# Mutating a nanobody against a four helix bundle protein

The target is a four helix bundle protein from Robertkochia marina.

Target sequence: MMMTSRISYPQGNRRAQDLPVYKKAVEIFSMSRELVRLATADKNLLDMSLSRERLDRISSSLLSSSIGLAPSIAMVEGSPDPLMRIKSLRFLQQETGKLQRYCEQIDSRLGHSKTFVKRLQNEIVQFRKLQSHWVGRLRELN

Starting nanobody, numbered sequentially along the chain: DVQLQASGGGSVQAGGSLRLSCVASQNIPPDSSLGWYRQVPGSQRERVALIILDLTVYAGSVEGRFTISRDNAKNSIYLQMNNLKPEDSAVYYCRASDIGIYWGQGTQVTVSS

All structures and binding outcomes here are computed predictions, and none comes from an experiment.

## L to F at position 55

This CDR2 mutation scores about level with the starting design, which is kept. The binder's L55 rests against target F116 and R119, whereas phenylalanine lies against R119 alone. The larger ring brings no predicted gain.

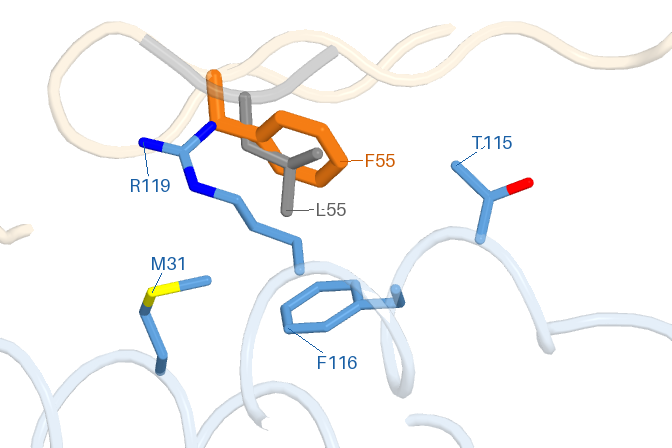
L to F at position 55, with the old side chain in gray, the new one in orange, and target M31, T115, F116 and R119 in blue. Each close-up shows one of several predicted models, with close polar atoms joined by dashes; some don't hold up in repeat predictions, and the text doesn't count them.

## L to R at position 50, I to W at 99, G to E at 100

The candidate scores below the starting design. Originally, binder L50 lies against target E34 and F116, the backbone of I99 hydrogen-bonds to target R37, and G100 grazes that arginine. The candidate cannot be placed reliably. A charge beside target F116 may be unfavorable, but the three effects cannot be separated.

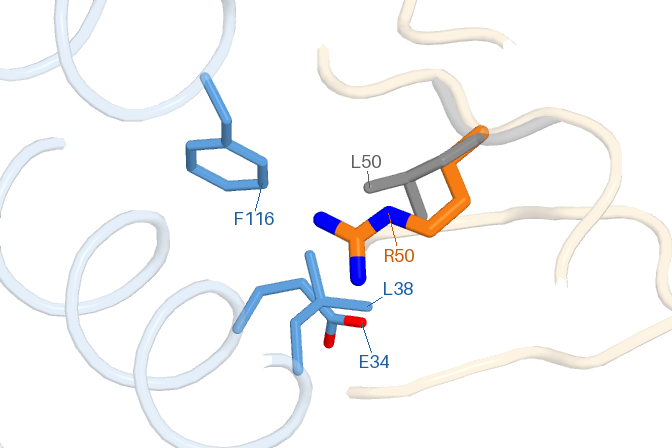
L to R at position 50, overlaid on the earlier pose, with target E34, L38 and F116.

## L to I at position 55

The predicted effect is neutral, and the starting design stays. Isoleucine keeps the contact with target R119 and trades target F116 for M31. Position 55 appears to tolerate hydrophobic side chains of different shapes.

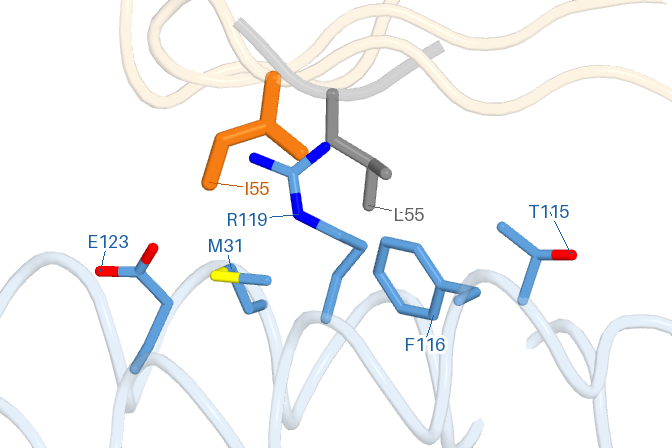
L to I at position 55, with target M31, T115, F116, R119 and E123.

## D to T at position 31, D to E at 54, D to Q at 98

Replacing these aspartates gives a poorer predicted binder. In the starting nanobody, D31 hydrogen-bonds to target S30, D54 forms a salt bridge with target R119, and the backbone of D98 bonds to target R33 and R37. No dependable pose emerges afterward. Losing negative charge near these arginines is one possible cause.

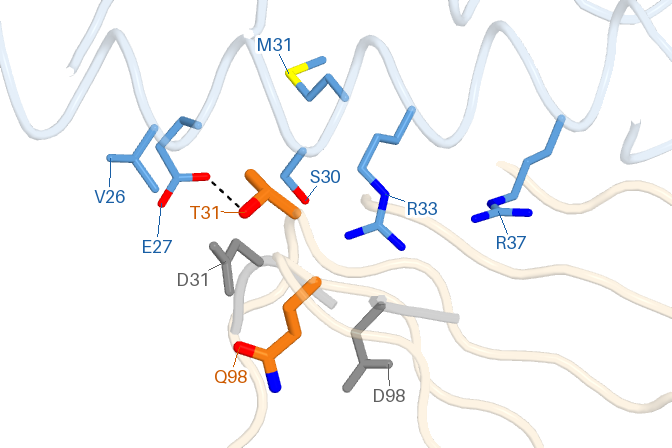
D to T at position 31 and D to Q at 98, with target V26, E27, S30, M31, R33 and R37.

## R to S at position 95

This single CDR3 mutation has a negative predicted effect. Binder R95 forms salt bridges with target E34 and D42, and with serine the binding pose becomes uncertain. A short, neutral side chain probably cannot replace a long, positive one that reaches these acidic groups.

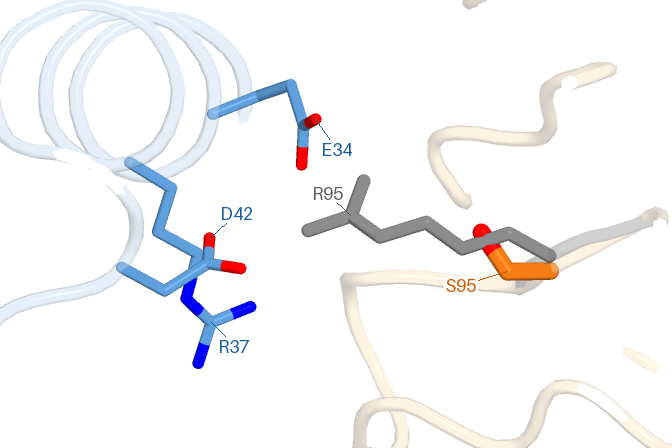
R to S at position 95, overlaid on the earlier pose, with target E34, R37 and D42.

## S to D at position 97, I to A at 99, G to N at 100

This CDR3 candidate is inferior by the score. Binder S97 originally hydrogen-bonds to target E34 and R37, and that arginine also meets the binder's I99 backbone and, faintly, G100. The new contacts are uncertain. Aspartate at 97 may repel target E34, although the other mutations could contribute.

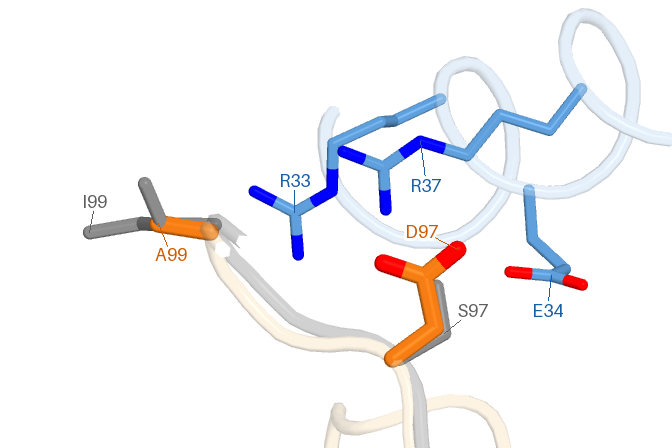
S to D at position 97 and I to A at 99, overlaid on the earlier pose, with target R33, E34 and R37.

## L to F at position 53, I to W at 99, G to N at 100

The candidate scores far above the starting design and becomes the best design so far. In CDR2, F53 keeps leucine's contacts with target E27 and M31 and also covers S30. In CDR3, W99 retains the backbone bond to target R37 and adds packing against target F29. Binder N100, like the glycine before it, only grazes target R37.

Elsewhere, binder D31 gains a backbone hydrogen bond to target R33, while binder R95 loses its salt bridge to target E34. The aromatic rings plausibly cover more of the helix surface, but no single mutation can be credited.

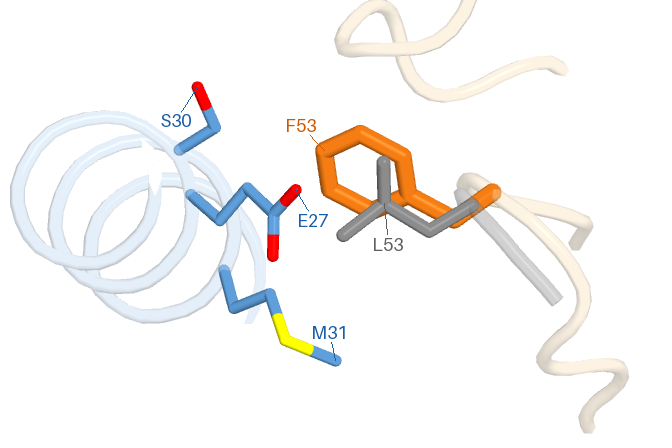
L to F at position 53, with target E27, S30 and M31.

## D to G at position 98

This mutation is predicted to be advantageous and is carried forward. Both residues hydrogen-bond through the backbone to target R33 and R37, so the contacts do not explain the gain. Glycine's flexibility may let CDR3 make those bonds with less strain.

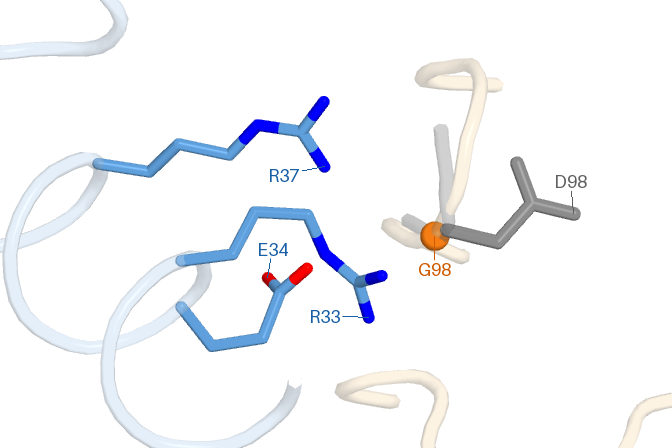
D to G at position 98, with target R33, E34 and R37.

## V to Y at position 57

The candidate scores far below the best design so far. Binder V57 sits against target F116, whereas tyrosine meets target L38 and S113 and hydrogen-bonds to the latter. The pose shifts, and binder I52 loses contact with target E34. The ring seems too bulky for the existing arrangement, and a new hydrogen bond does not compensate.

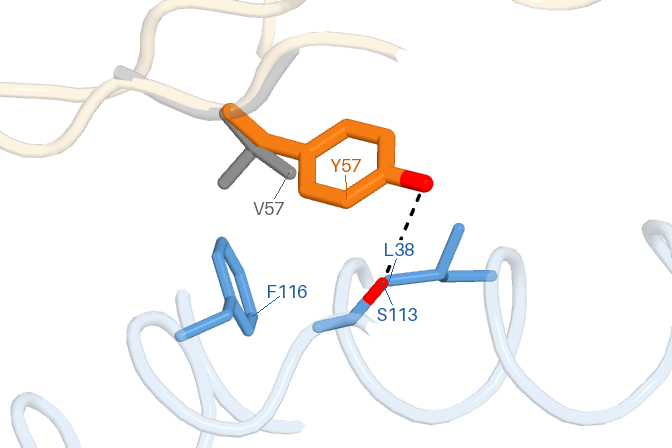
V to Y at position 57, with the old binder overlaid on the new pose beside target L38, S113 and F116.

## I to E at position 52, S to G at 97, N to F at 100

The predicted effect is strongly negative. Beforehand, binder I52 nestles against target M31, E34 and F116, binder S97 bonds to target E34 and R37, and binder N100 makes little contact. No reliable pose remains. Glutamate would bring charge into a largely hydrophobic spot beside another acid, and glycine removes the serine hydroxyl, so either could be costly.

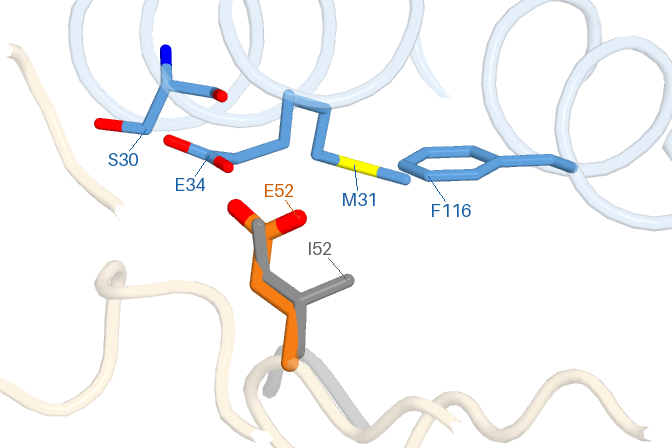
I to E at position 52, overlaid on the earlier pose, with target S30, M31, E34 and F116.

## D to E at position 31, D to S at 54, R to K at 95

This candidate is a far poorer predicted binder. Binder E31 keeps the backbone bond to target R33 but loses aspartate's hydrogen bond and packing with target S30, which binder I52 now touches. Binder S54 gives up the salt bridge to target R119, while K95 preserves the one to target D42. The losses at 31 and 54 are the likeliest causes, though neither is isolated.

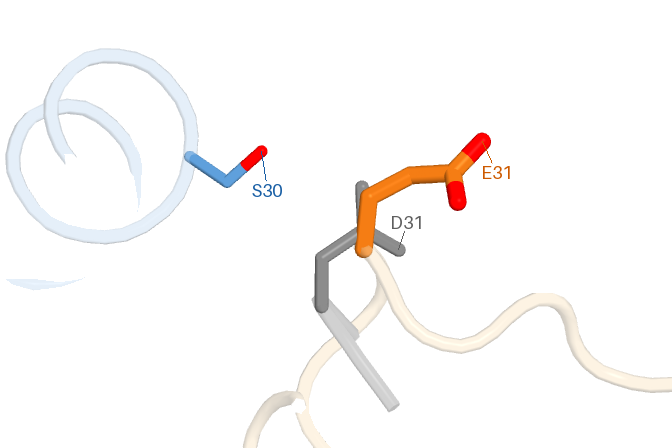
D to E at position 31, with target S30.

## D to T at position 31, S to K at 33, S to Y at 97

Together these mutations are predicted to be severely damaging. In the best design so far, D31 bonds to target S30 and R33, S33 lies against target E34, and S97 bonds to target E34 and R37. The candidate's placement is unresolved. Both serines sit close to the target helix, where lysine and tyrosine may not fit.

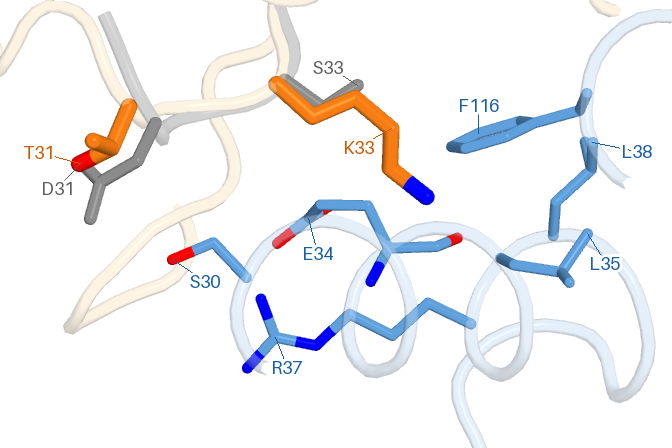
D to T at position 31 and S to K at 33, overlaid on the earlier pose, with target S30, E34, L35, R37, L38 and F116.

## F to G at position 53, L to Y at 55, G to P at 98

The candidate is far inferior by the score. Before the change, binder F53 covers target E27, S30 and M31, L55 meets target F116 and R119, and the G98 backbone bonds to target R33 and R37. With no trustworthy new pose, the cause is conjectural: glycine removes a packing surface, and proline restricts a backbone that is used for hydrogen bonding.

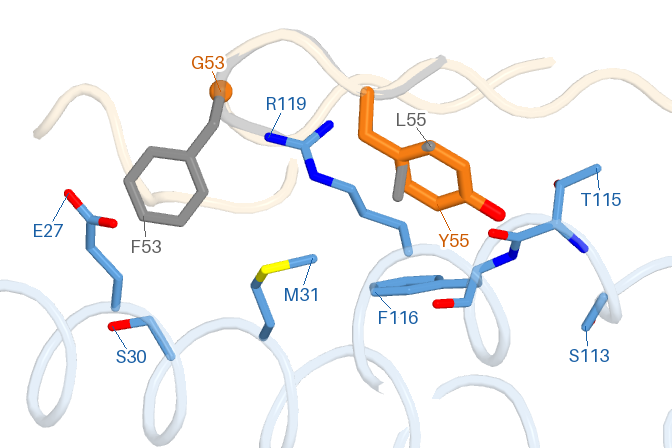
L to Y at position 55 and F to G at 53, overlaid on the earlier pose, with target E27, S30, M31, S113, T115, F116 and R119.

## S to N at position 32, F to H at 53, D to R at 54

This candidate scores below the best design so far. Binder N32 loses serine's faint contact with target R33. Binder H53 stays against target E27 and hydrogen-bonds to S30, but leaves M31. Reversing the charge at 54 removes the salt bridge to target R119.

Contacts also rearrange elsewhere: for example, binder R95 regains target E34, while binder L55 loses target F116. The losses in CDR2 probably outweigh the gains.

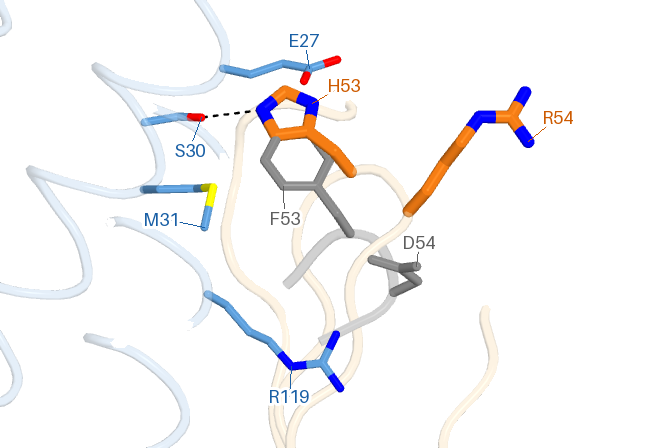
F to H at position 53 and D to R at 54, with target E27, S30, M31 and R119.

## S to Y at position 33, L to H at 50, F to V at 53

The predicted effect is large and negative. Previously, binder S33 rests against target E34, L50 brushes target L38 and F116, and F53 spans target E27, S30 and M31. The candidate has no well-defined pose. Tyrosine may crowd the interface while valine covers too little of it, and histidine's share is unknown.

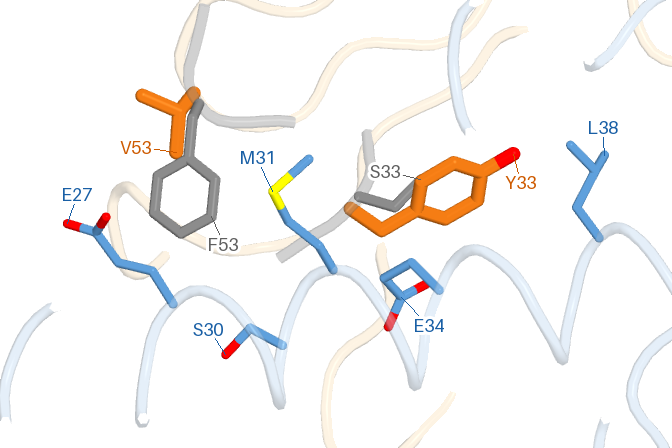
F to V at position 53 and S to Y at 33, overlaid on the earlier pose, with target E27, S30, M31, E34 and L38.

## P to S at position 30, L to F at 55, V to L at 57

The candidate is superior by the score and becomes the best design so far. Binder F55 keeps leucine's contacts with target F116 and R119 and adds T115. Binder L57 exchanges valine's packing against target F116 for light contact with target L38, H112, S113, T115 and F116. Binder position 30 has no persistent contact before or after.

Elsewhere, binder I52 trades target E34 for S30, framework R47 leaves target L38, and binder D31 loses its backbone bond to target R33. Phenylalanine at 55 is neutral alone in the starting design, so the gain may depend on the accompanying or earlier mutations.

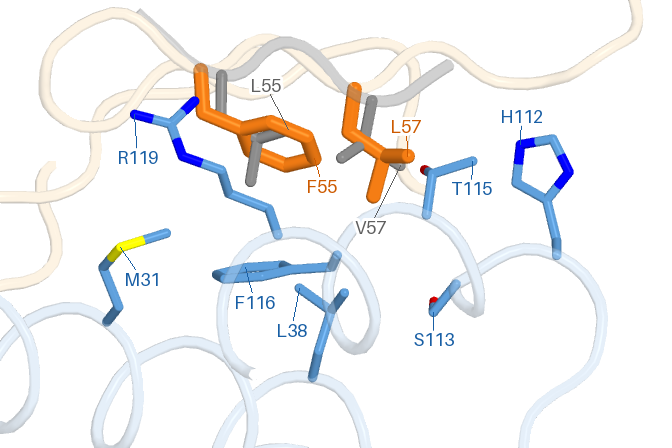
L to F at position 55 and V to L at 57, with target M31, L38, H112, S113, T115, F116 and R119.

## D to E at position 54, Y to P at 58, R to H at 95

This combination gives a much poorer predicted binder. It alters the binder's salt bridges from D54 to target R119 and from R95 to target D42, while Y58 has no lasting target contact. The new arrangement is uncertain. Histidine is shorter than arginine and mostly uncharged, and proline may distort the strand that supports CDR2.

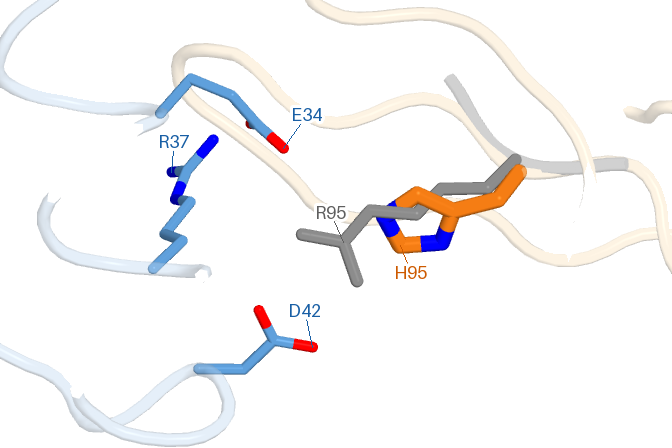
R to H at position 95, overlaid on the earlier pose, with target E34, R37 and D42.

## F to K at position 53

This single mutation scores far below the best design so far. It removes the ring that covers target E27, S30 and M31, and no reliable pose is found. Although lysine could in principle pair with target E27, this patch appears to favor broad hydrophobic packing.

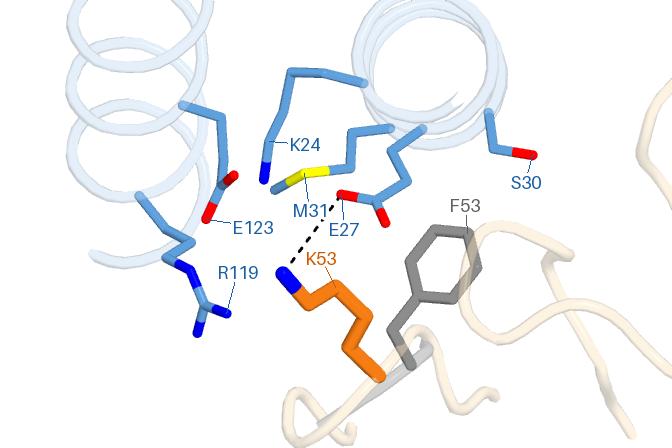
F to K at position 53, with target K24, E27, S30, M31, R119 and E123.

## The final design and what the predictions favor

The best design overall carries P to S at position 30, L to F at 53, L to F at 55, V to L at 57, D to G at 98, I to W at 99 and G to N at 100. It scores far above the start, and its interface is predicted with confidence.

Final sequence: DVQLQASGGGSVQAGGSLRLSCVASQNIPSDSSLGWYRQVPGSQRERVALIIFDFTLYAGSVEGRFTISRDNAKNSIYLQMNNLKPEDSAVYYCRASGWNIYWGQGTQVTVSS

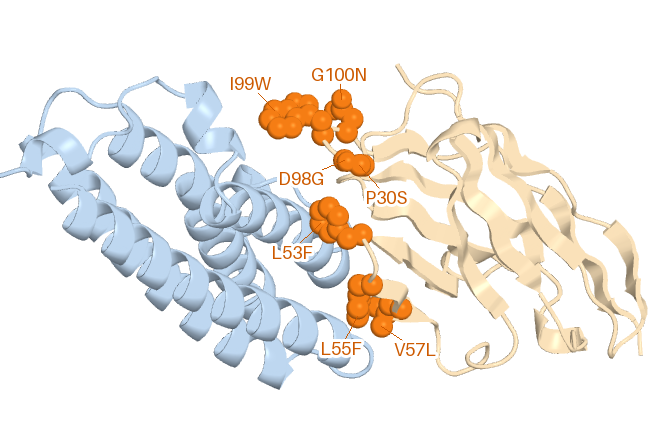
The whole final complex, with the target in pale blue, the binder in pale orange and the side chains that differ from the start as orange spheres.

The predictions favor a hydrophobic CDR2 face, with L50 against target L38 and F116, I52 against target S30 and M31, and F53 across target E27, S30 and M31. Binder position 55, beside target F116 and R119, is more permissive and accepts leucine, isoleucine or phenylalanine.

Around this face, they favor matched polar partners: binder D31 for target S30, D54 for target R119, and a long, positive side chain at 95 for target D42. Small residues suit the close approach to the helix, with binder S33 beside target E34, S97 bonding to target E34 and R37, and the G98 backbone bonding to target R33 and R37. Binder I101 adds packing against target R37 and D42. Binder W99 arrives with a large predicted gain but is not among the final contacts, so its role is uncertain.

The predictions argue most directly against lysine at binder position 53, tyrosine at 57 and serine at 95. Less directly, through combined mutations, they also disfavor charge at 50 or 52, bulk at 33 or 97, proline at 58 or 98, and replacing the aspartates at 31 and 54.